# Minibinder designs against Ubiquitin-related modifier 1

The target was Ubiquitin-related modifier 1.

Target sequence: MASDTLSLKIEFGGGLELLFSNIRSHKITLPHLVPIDNSMDGTSHVPSSSTPPSATDGDKPIKTKPADVTYLMHYLRDNLLKERAELFMENGTVRPGILVLINDTDWELEGEGEYELKDGDEIVFISTLHGG

Starting binder sequence: GEEEEESEEEEEEEFVEEAEDFLSNLSVVLKVEGLPTEELKEMYKDLKNGNIDKKEFLFRLLRFFFYPDVLPPLKKNHNLLKQFVRIYKKANQ

In silico complex, binder last:
């Protein structure tokens, strides 16, 4: 691959931007390939402080997959979100009532969290607003 | 300036026309689902009369979409959703 990273435009609307420093548009860079275990396995240690196992020996390679929207949502929660994560994510996905658009198309038509991100993608999260 | 005023008036008129078309199509979809549409009439009237601008119109629209029975018919109608996306983007320009 000529590039190991994805450049994405992320936009928040409907008040979600308040959770992300009141900034509507974010340009972020993600790795093209990400670890499959984004959470710590209860019995195995992720080698976060060292290089992957030696490539010459091929001992225990780190399993990877293409970055998808689920990875993106966790990245946003863990790196950009100020507080109140429950207003953005619930049960491993966006909170009900948030519209997710992938390149102006409802993410439900693109595979939702399993959509594989592409370089240059625009992902928009729009909260519907509670009136009272 | 006067030139700025004329340009903004044209943009607001175009937005009002697009909003009217969108709300008309949305009303048809909601009525088929047996959902009330009176709030849409008030939002359009306030927008057309200049009582609210495009950002306040979008705010009210998003508040209307909070009701759980409203969002699924919008999302199922791909052309209607595309109209909403245009409204959203223009309101945030």
């Amino acid at each position: 691959m000529a590039s190991d990273t994805l450049s994405l435009k992320i936009e928040f609307g409907g008040g979600l931007e308040l959770l992300f420093s009141n900034i509507r548009s974010h340009k972020i860079t993600l790795p093209h390939l990400v670890p499959i275990d984004n959470s710590m396995d209860g019995t195995s240690h992720v080698p976060s402080s060292s290089t992957p196992p030696s490539a010459t020996d091929g001992d225990k390679p780190i399993k990877t997959k293409p970055a998808d929207v689920t990875y993106l949502m966790h990245y946003l929660r863990d790196n950009l979100l100020k507080e109140r994560a429950e207003l953005f994510m619930e049960n491993g996905t966006v909170r009900p009532g948030i519209l997710v658009l992938i390149n102006d198309t409802d993410w439900e038509l693109e595979g939702e969290g399993e959509y594989e991100l592409k370089d240059g993608d625009e992902i928009v999260f729009i909260s519907t607003l509670h009136g009272g | 300036g006067e030139e700025e005023e004329e340009s903004e008036e044209e943009e607001e008129e175009e937005f009002v026309e697009e909003a009217e078309d969108f709300l008309s199509n949305l009303s048809v979809v909601l009525k088929v689902e047996g959902l009330p549409t009176e709030e849409l009439k008030e939002m359009y009237k306030d927008l057309k009369n200049g009582n609210i601008d495009k950002k306040e119109f979008l705010f009210r629209l998003l508040r209307f979409f909070f009701y759980p029975d409203v969002l699924p018919p919008l999302k199922k109608n791909h052309n209607l959703l595309k109209q909403f996306v245009r409204i959203y983007k223009k309101a945030n320009q």

All structures and binding effects described here were computed by a model, and none were measured.

## Helix 3 and the target's tail

The first design, F66G, gave a predicted gain over the starting binder. Phe66, on binder helix 3, had rested against Thr128, Leu129 and His130 in the target's C-terminal tail, whereas Gly66 only grazed Thr128 and Leu129. Removing the ring may have let the tail settle closer to the binder's backbone. This design became the parent sequence, the basis for further mutations and comparisons.

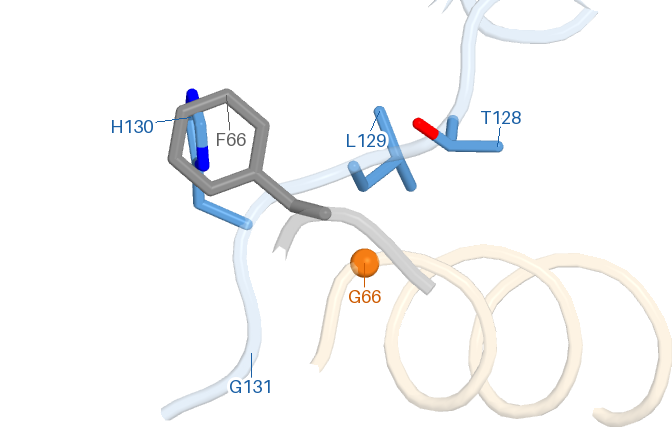
F66G beside target Thr128, Leu129 and His130, with the old side chain in gray, the new one in orange and target residues in blue. Throughout, dashed lines are the polar contacts of just the one model drawn; a bond that most other predictions lack is treated as absent in the text.

E6M/F59M produced a predicted gain. Position 6, on helix 1, had no stable contact with the target as either residue. On helix 3, Phe59 had leaned on target Leu129, which the more flexible Met59 barely reached. These contacts did not explain the gain, and neither mutation was tested alone. Both were carried into the parent sequence.

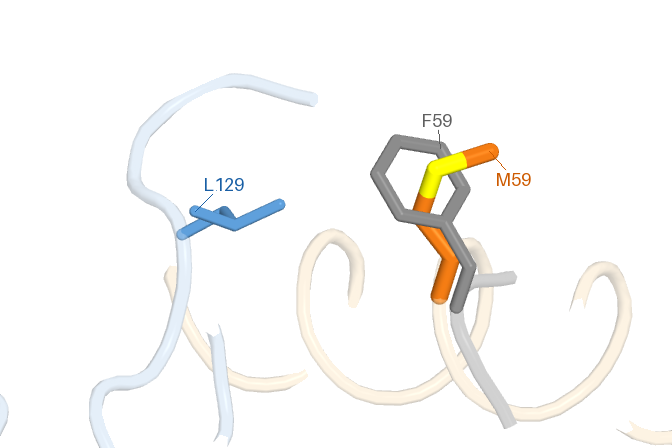
F59M next to target Leu129.

## Helices 3 to 5, from the tail to the sheet

V85G/Y88L led to a large predicted loss and was dropped. On binder helix 5, Val85 had touched target Asp104, and Tyr88 had covered Ile126 on the target's β-sheet. The variant could not be placed reliably. Both mutations removed side-chain bulk, and glycine also tends to destabilize a helix, so either could have been responsible.

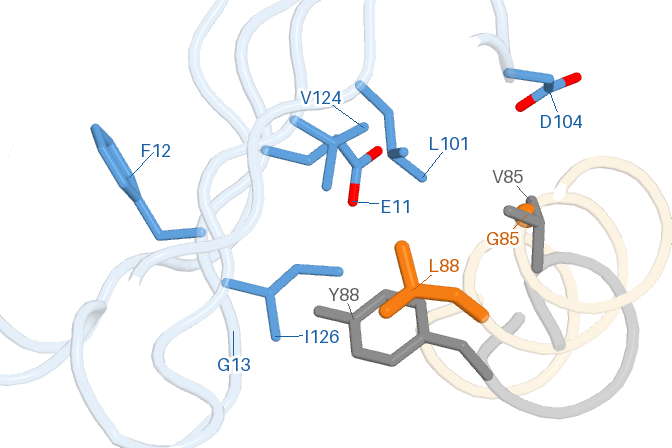
Y88L and V85G near target Gly13, Leu101, Asp104, Val124 and Ile126.

For D21E/G66N the outcome was a predicted loss, and the parent sequence stayed unchanged. Position 21, on helix 1, made no lasting target contact before or after. In the parent sequence, Gly66 formed a backbone-to-backbone hydrogen bond with target Leu129. Asn66 instead set its side chain against Thr128 and Leu129, and binder Leu62 also lost its backbone bond to Leu129. As with phenylalanine, a side chain here may have hindered the tail's close approach.

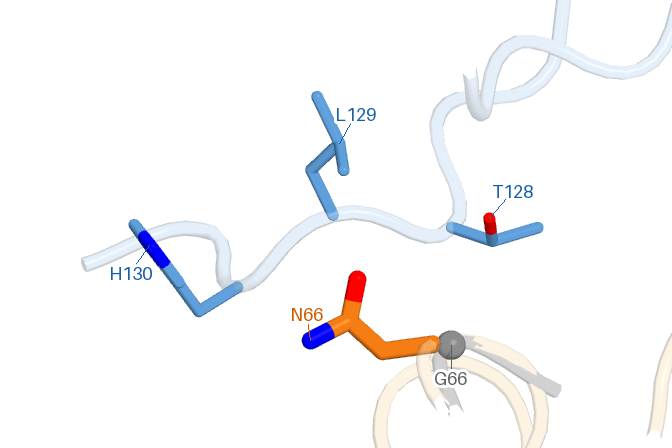
G66N beside target Thr128, Leu129 and His130.

L81I/Y88V came out as a large predicted loss and was not kept. Binder Leu81, on helix 5, had lain against target Leu101 and Asp106, and Tyr88 against Ile126. No dependable binding arrangement emerged for the variant. Isoleucine and valine both branch at the β-carbon, which suits a helix less well, and valine has far less reach than tyrosine.

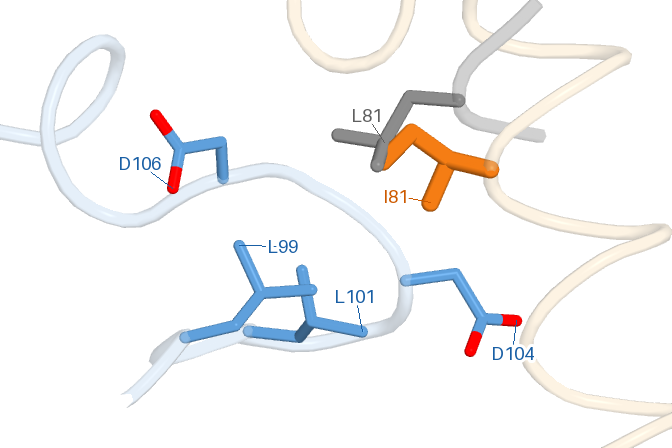
L81I among target Leu99, Leu101, Asp104 and Asp106.

With G66H/K75E, the model returned a large predicted loss. Binder Lys75, on helix 4, had touched target Leu99 and formed salt bridges with Asp106 and Glu108, while Gly66 had bonded to the backbone of target Leu129. The variant's position was uncertain. Glutamate would be expected to repel the acidic pair, and histidine could crowd the tail. Both mutations were discarded.

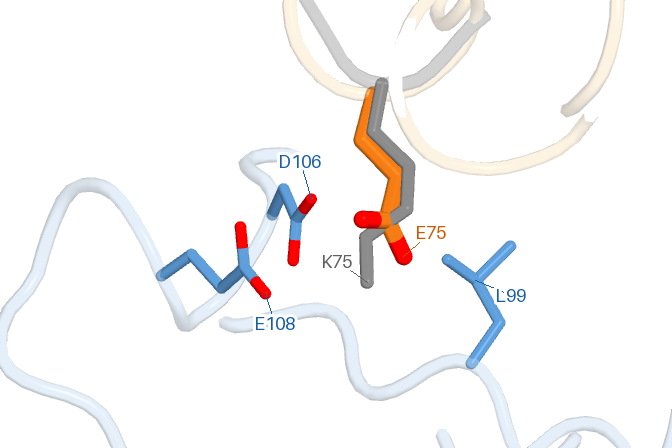
K75E facing target Leu99, Asp106 and Glu108.

L81K/N92L was set aside after a large predicted loss. Binder Leu81 had contacted target Leu101 and Asp106, and Asn92, further along helix 5, had contacted target Arg24. The model found no trustworthy placement for the variant. Lysine might have paired with Asp106 but would also have brought charge against hydrophobic Leu101, and leucine offered no polar partner for Arg24.

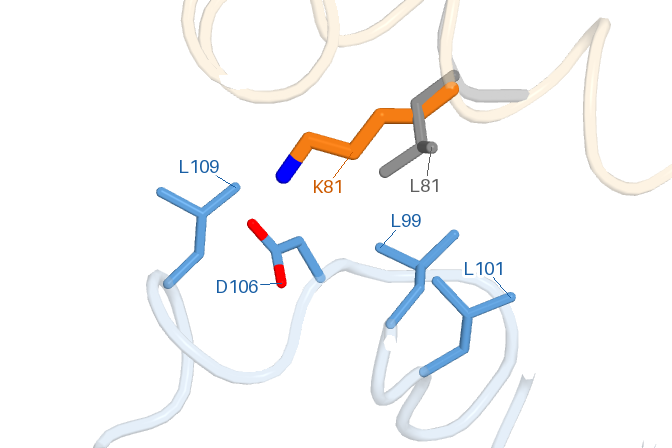
L81K near target Leu99, Leu101, Asp106 and Leu109, with the variant laid onto the earlier design's pose.

A large predicted loss followed R63M/V85W, which was also rejected. On binder helix 3, Arg63 had touched target Leu129 and Gly132, and Met63 kept only Leu129. Where Val85 had met target Asp104, Trp85 spread across Leu101, Asp104, Val124 and Ile126 and hydrogen-bonded to Asp104. Binder Lys89, however, lost its salt bridge to target Glu122. The bulky indole may have disturbed the seating of helix 5, though R63M could have contributed too.

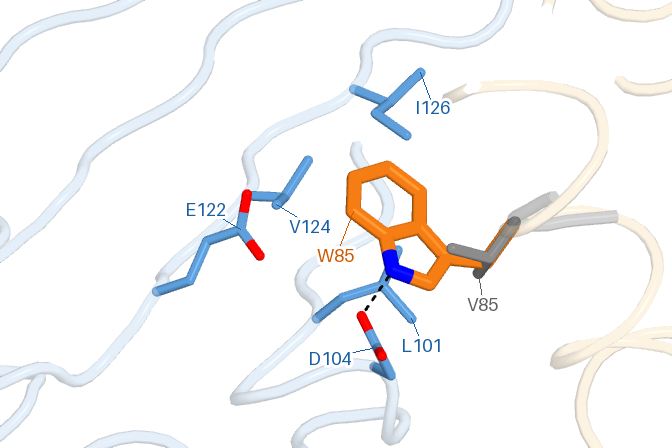
V85W against target Leu101, Asp104, Glu122, Val124 and Ile126.

## The acidic patch and neighboring hydrophobic surface

K75A, on its own, caused a large predicted loss and was not adopted. Binder Lys75 had run alongside target Leu99 and paired its charge with Asp106 and Glu108. Ala75 only brushed Asp106. This single mutation showed that the predictions depended on the lysine, although alanine removed its length and its charge together.

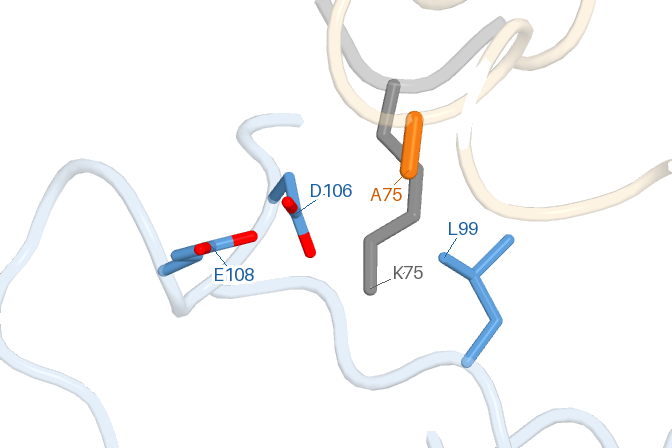
K75A opposite target Leu99, Asp106 and Glu108.

The pair F65Y/L81I also registered a large predicted loss. Phe65, on binder helix 3, had rested on target Thr128, but Tyr65 held no steady contact. Ile81 merely skimmed target Leu99, Leu101 and Asp104, where leucine had sat firmly on Leu101 and Asp106. Binder Val85 picked up target Leu101, evidently without compensating. Even these conservative mutations appeared to loosen the fit, and neither was retained.

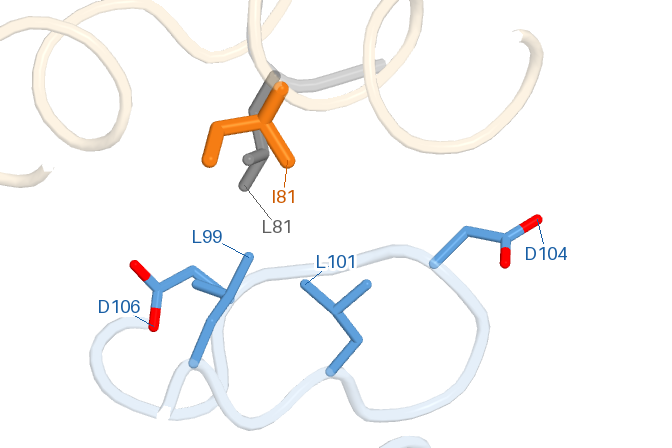
L81I near target Leu99, Leu101, Asp104 and Asp106.

K75M resulted in a large predicted loss, leaving the parent sequence as it was. Met75 still lay against target Leu99 and Asp106, but it could form no salt bridges and no longer reached Glu108. Binder Leu71 gained contact with target Leu99, while binder His78 lost target Leu109. Because methionine preserves much of lysine's shape, the result pointed to positive charge as the important feature at position 75.

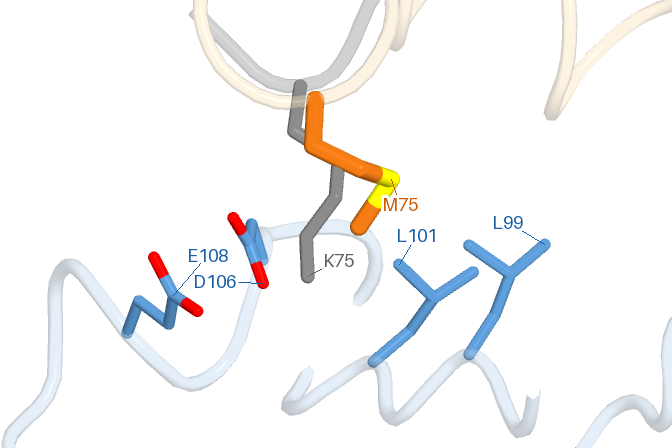
K75M beside target Leu99, Leu101, Asp106 and Glu108.

## Around target Ile126

L62F/Y67H brought a large predicted loss and went no further. Binder Leu62, on helix 3, had contacted target Ile126 and hydrogen-bonded through its backbone to Leu129. Phe62 kept Ile126 and reached target Gly13 and Gly14, but the hydrogen bond disappeared. In the binder loop after helix 3, His67 gave up the contacts Tyr67 had made with target Gly131 and Gly132. Binder Tyr88 gained a hydrogen bond to the backbone of target Phe12, which apparently did not offset the looser hold on the tail.

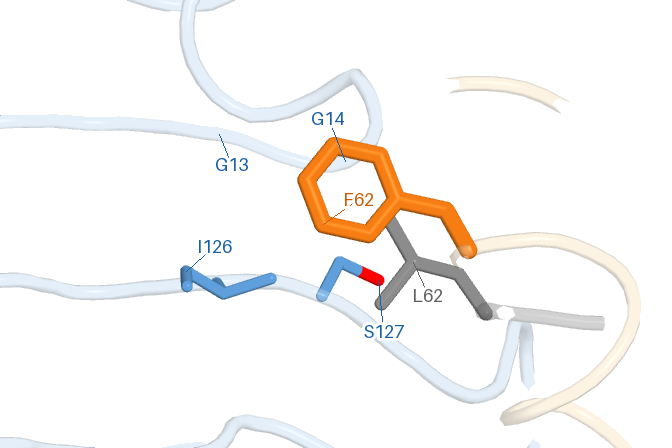
L62F among target Gly13, Gly14, Ile126 and Ser127.

The model assigned P68E/Y88V a large predicted loss, and it was discarded. Pro68, in a binder loop, had no regular target contact, while Tyr88 had covered target Ile126. The variant lacked a well-defined bound position. This added to the evidence against a smaller aliphatic residue at 88, although replacing proline could also have loosened the loop.

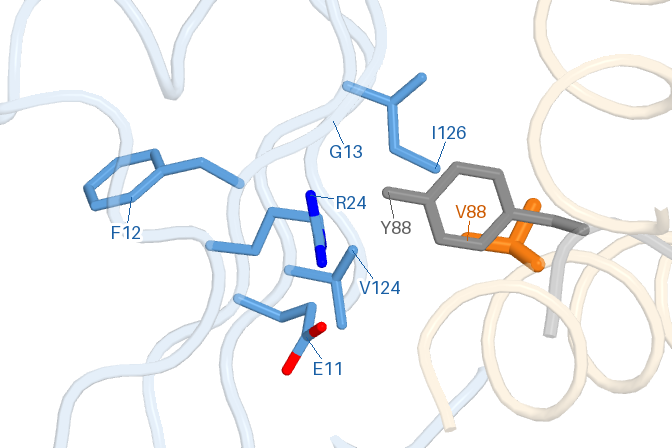
Y88V near target Phe12, Gly13, Arg24, Val124 and Ile126.

M59I/L62K showed a large predicted loss and was not carried forward. Binder Met59 had only grazed target Leu129, whereas Leu62 had both the Ile126 contact and the backbone bond to Leu129. The complex could not be modelled with confidence. Placing a charged lysine against hydrophobic Ile126 seemed the likelier cause, but M59I was not tested separately.

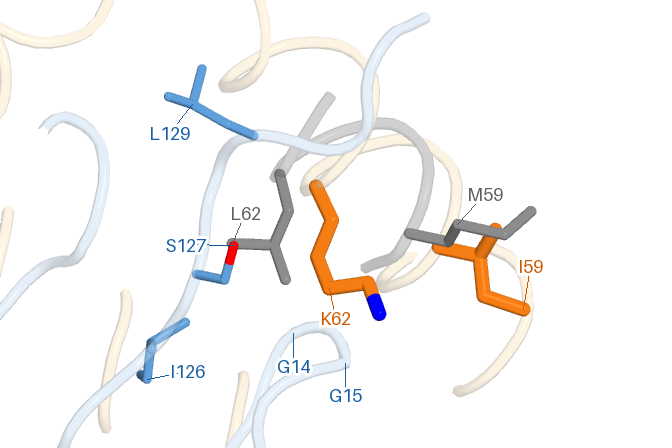
L62K and M59I beside target Gly14, Ile126, Ser127 and Leu129.

## Helices 4 and 5 over target Leu99 and Leu101

Combining K75A/F84W gave a large predicted loss, so the parent sequence was retained. Binder Phe84, on helix 5, had spanned target Leu99 and Ile126, and Lys75 had supplied the salt bridges to target Asp106 and Glu108. No reliable placement was found. Since K75A alone had already been costly, this design said little about tryptophan at 84.

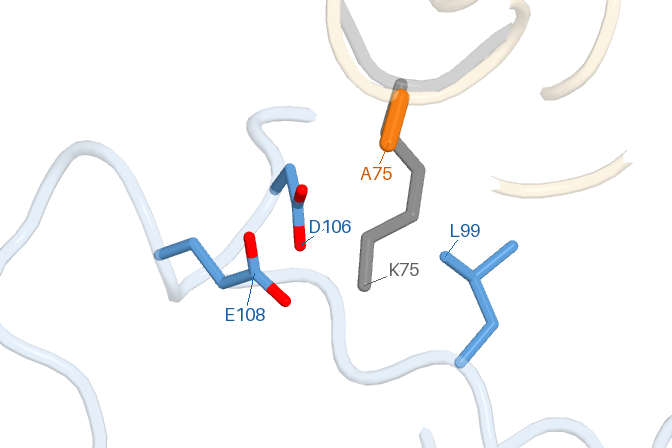
K75A near target Leu99, Asp106 and Glu108, with the variant superimposed on the earlier design's pose.

L71I/L81F yielded a predicted gain and became the parent sequence. On binder helix 4, Leu71 had touched target Thr128, and Ile71 reached Leu99 as well. Phe81 kept leucine's partners, target Leu101 and Asp106, with a broader, flat side chain. Elsewhere, binder Met59, Val85 and Tyr88 gained contacts with target Gly14, Leu101 and Val124 respectively, while binder Lys75 slipped off Leu99. Together the mutations seemed to seat the binder more fully on the hydrophobic sheet.

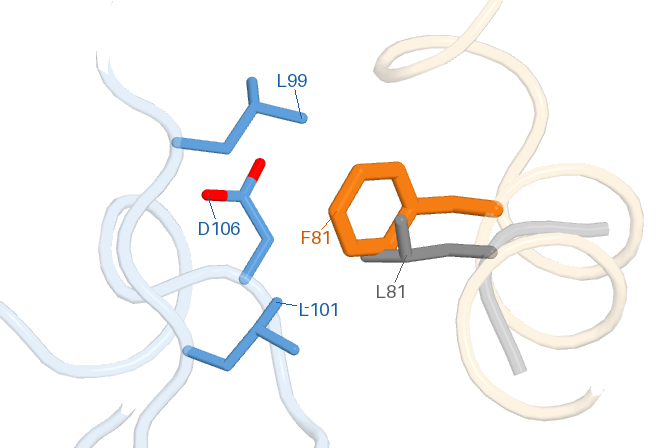
L81F against target Leu99, Leu101 and Asp106.

F65L/I71L left predicted binding essentially unchanged and was not adopted. Leu65 only grazed target Thr128, on which Phe65 had rested. The restored Leu71 touched target Leu99 but not Thr128, and binder Phe84 lost target Ile126. Positions 65 and 71 thus seemed to tolerate some hydrophobic variation. The result hinted that Phe81 mattered more than Ile71 in the preceding gain, although F65L clouded the comparison.

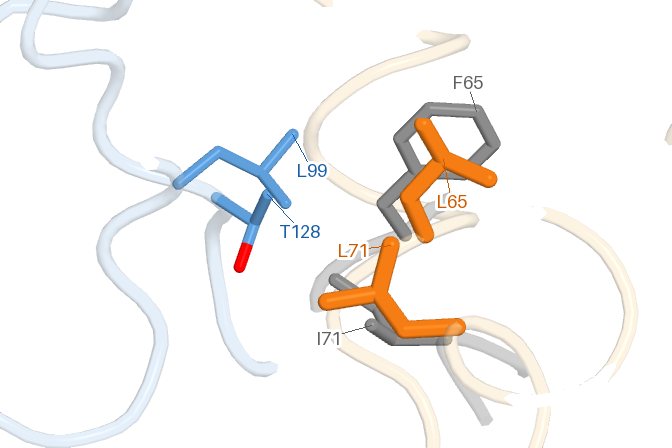
I71L and F65L beside target Leu99 and Thr128.

For F81M/F84A, the result was a large predicted loss, and both mutations were dropped. Binder Phe81 had covered target Leu101 and Asp106, and Phe84 had covered Leu99 and Ile126. Without the two rings, the model could not settle on a bound arrangement. Alanine in particular would leave much of the hydrophobic sheet uncovered, but the two effects were not separated.

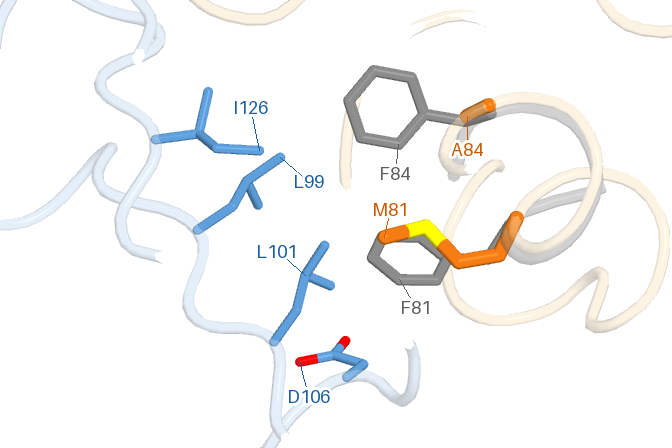
F81M and F84A over target Leu99, Leu101, Asp106 and Ile126.

P73H made no appreciable difference to predicted binding. Position 73, on binder helix 4, had no persistent target contact as proline or histidine, consistent with a site outside the interface. The parent sequence was kept.

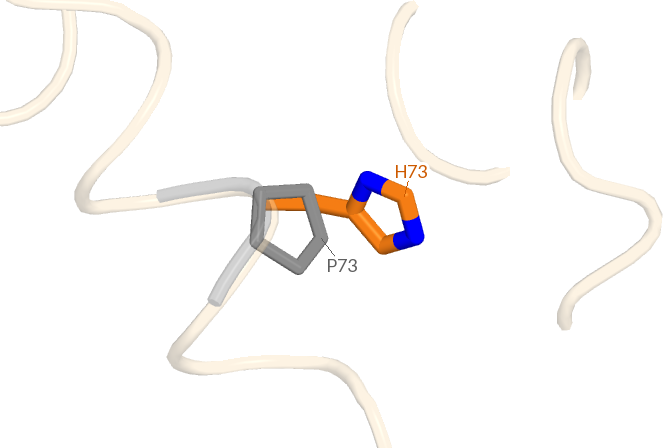
P73H, with no target residue close enough to be drawn.

## The complex and the target's preferences

The best design overall carried E6M/F59M/F66G/L71I/L81F. It showed a large predicted gain over the starting binder, and its interface was modelled with confidence.

Final binder sequence: GEEEEMSEEEEEEEFVEEAEDFLSNLSVVLKVEGLPTEELKEMYKDLKNGNIDKKEFLMRLLRFFGYPDVIPPLKKNHNLFKQFVRIYKKANQ

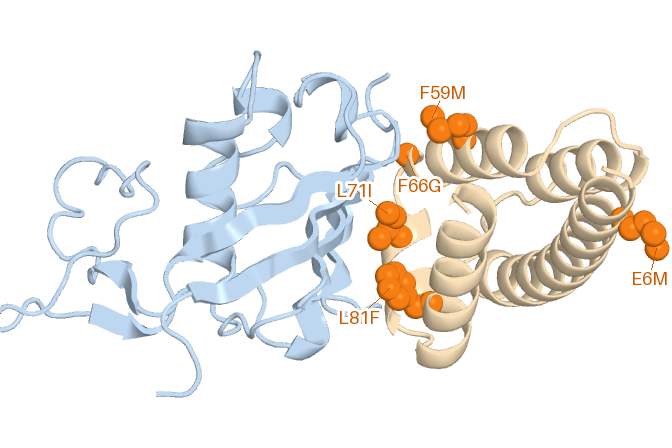
The whole final complex, with the target in pale blue, the binder in pale orange and the side chains that differ from the start as orange spheres.

The predictions favored a binder that covers the target's hydrophobic sheet and answers the acidic residues beside it. The clearest requirement was a long, positively charged side chain at binder position 75, facing target Asp106 and Glu108. Alanine and methionine each gave a large predicted loss there. Binder Lys89 added salt bridges to target Asp104 and Glu122, and His78 contacted target Leu109, though neither was mutated.

On helix 5, the predictions favored aromatic residues: Phe81 over target Leu101, Phe84 over Leu99 and Ile126, and Tyr88 over Val124 and Ile126, with a compact Val85 among them. Designs with isoleucine, lysine or methionine at 81, alanine at 84, glycine or tryptophan at 85, or leucine or valine at 88 all fared poorly. Each carried a second mutation, so these individual preferences remained inferences.

Along the target's tail, the predictions favored glycine at binder position 66 and leucine at 62, which contacted target Ile126 while its backbone bonded to Leu129. Binder Arg63 also lay against Leu129, and hydrophobic residues at 65 and 71 lined target Thr128 and Leu99. The changes to avoid, on this computed evidence, were removing the charge at 75, shrinking the aromatic side chains of helix 5, and adding bulk or charge that could disrupt the backbone pairing with Leu129.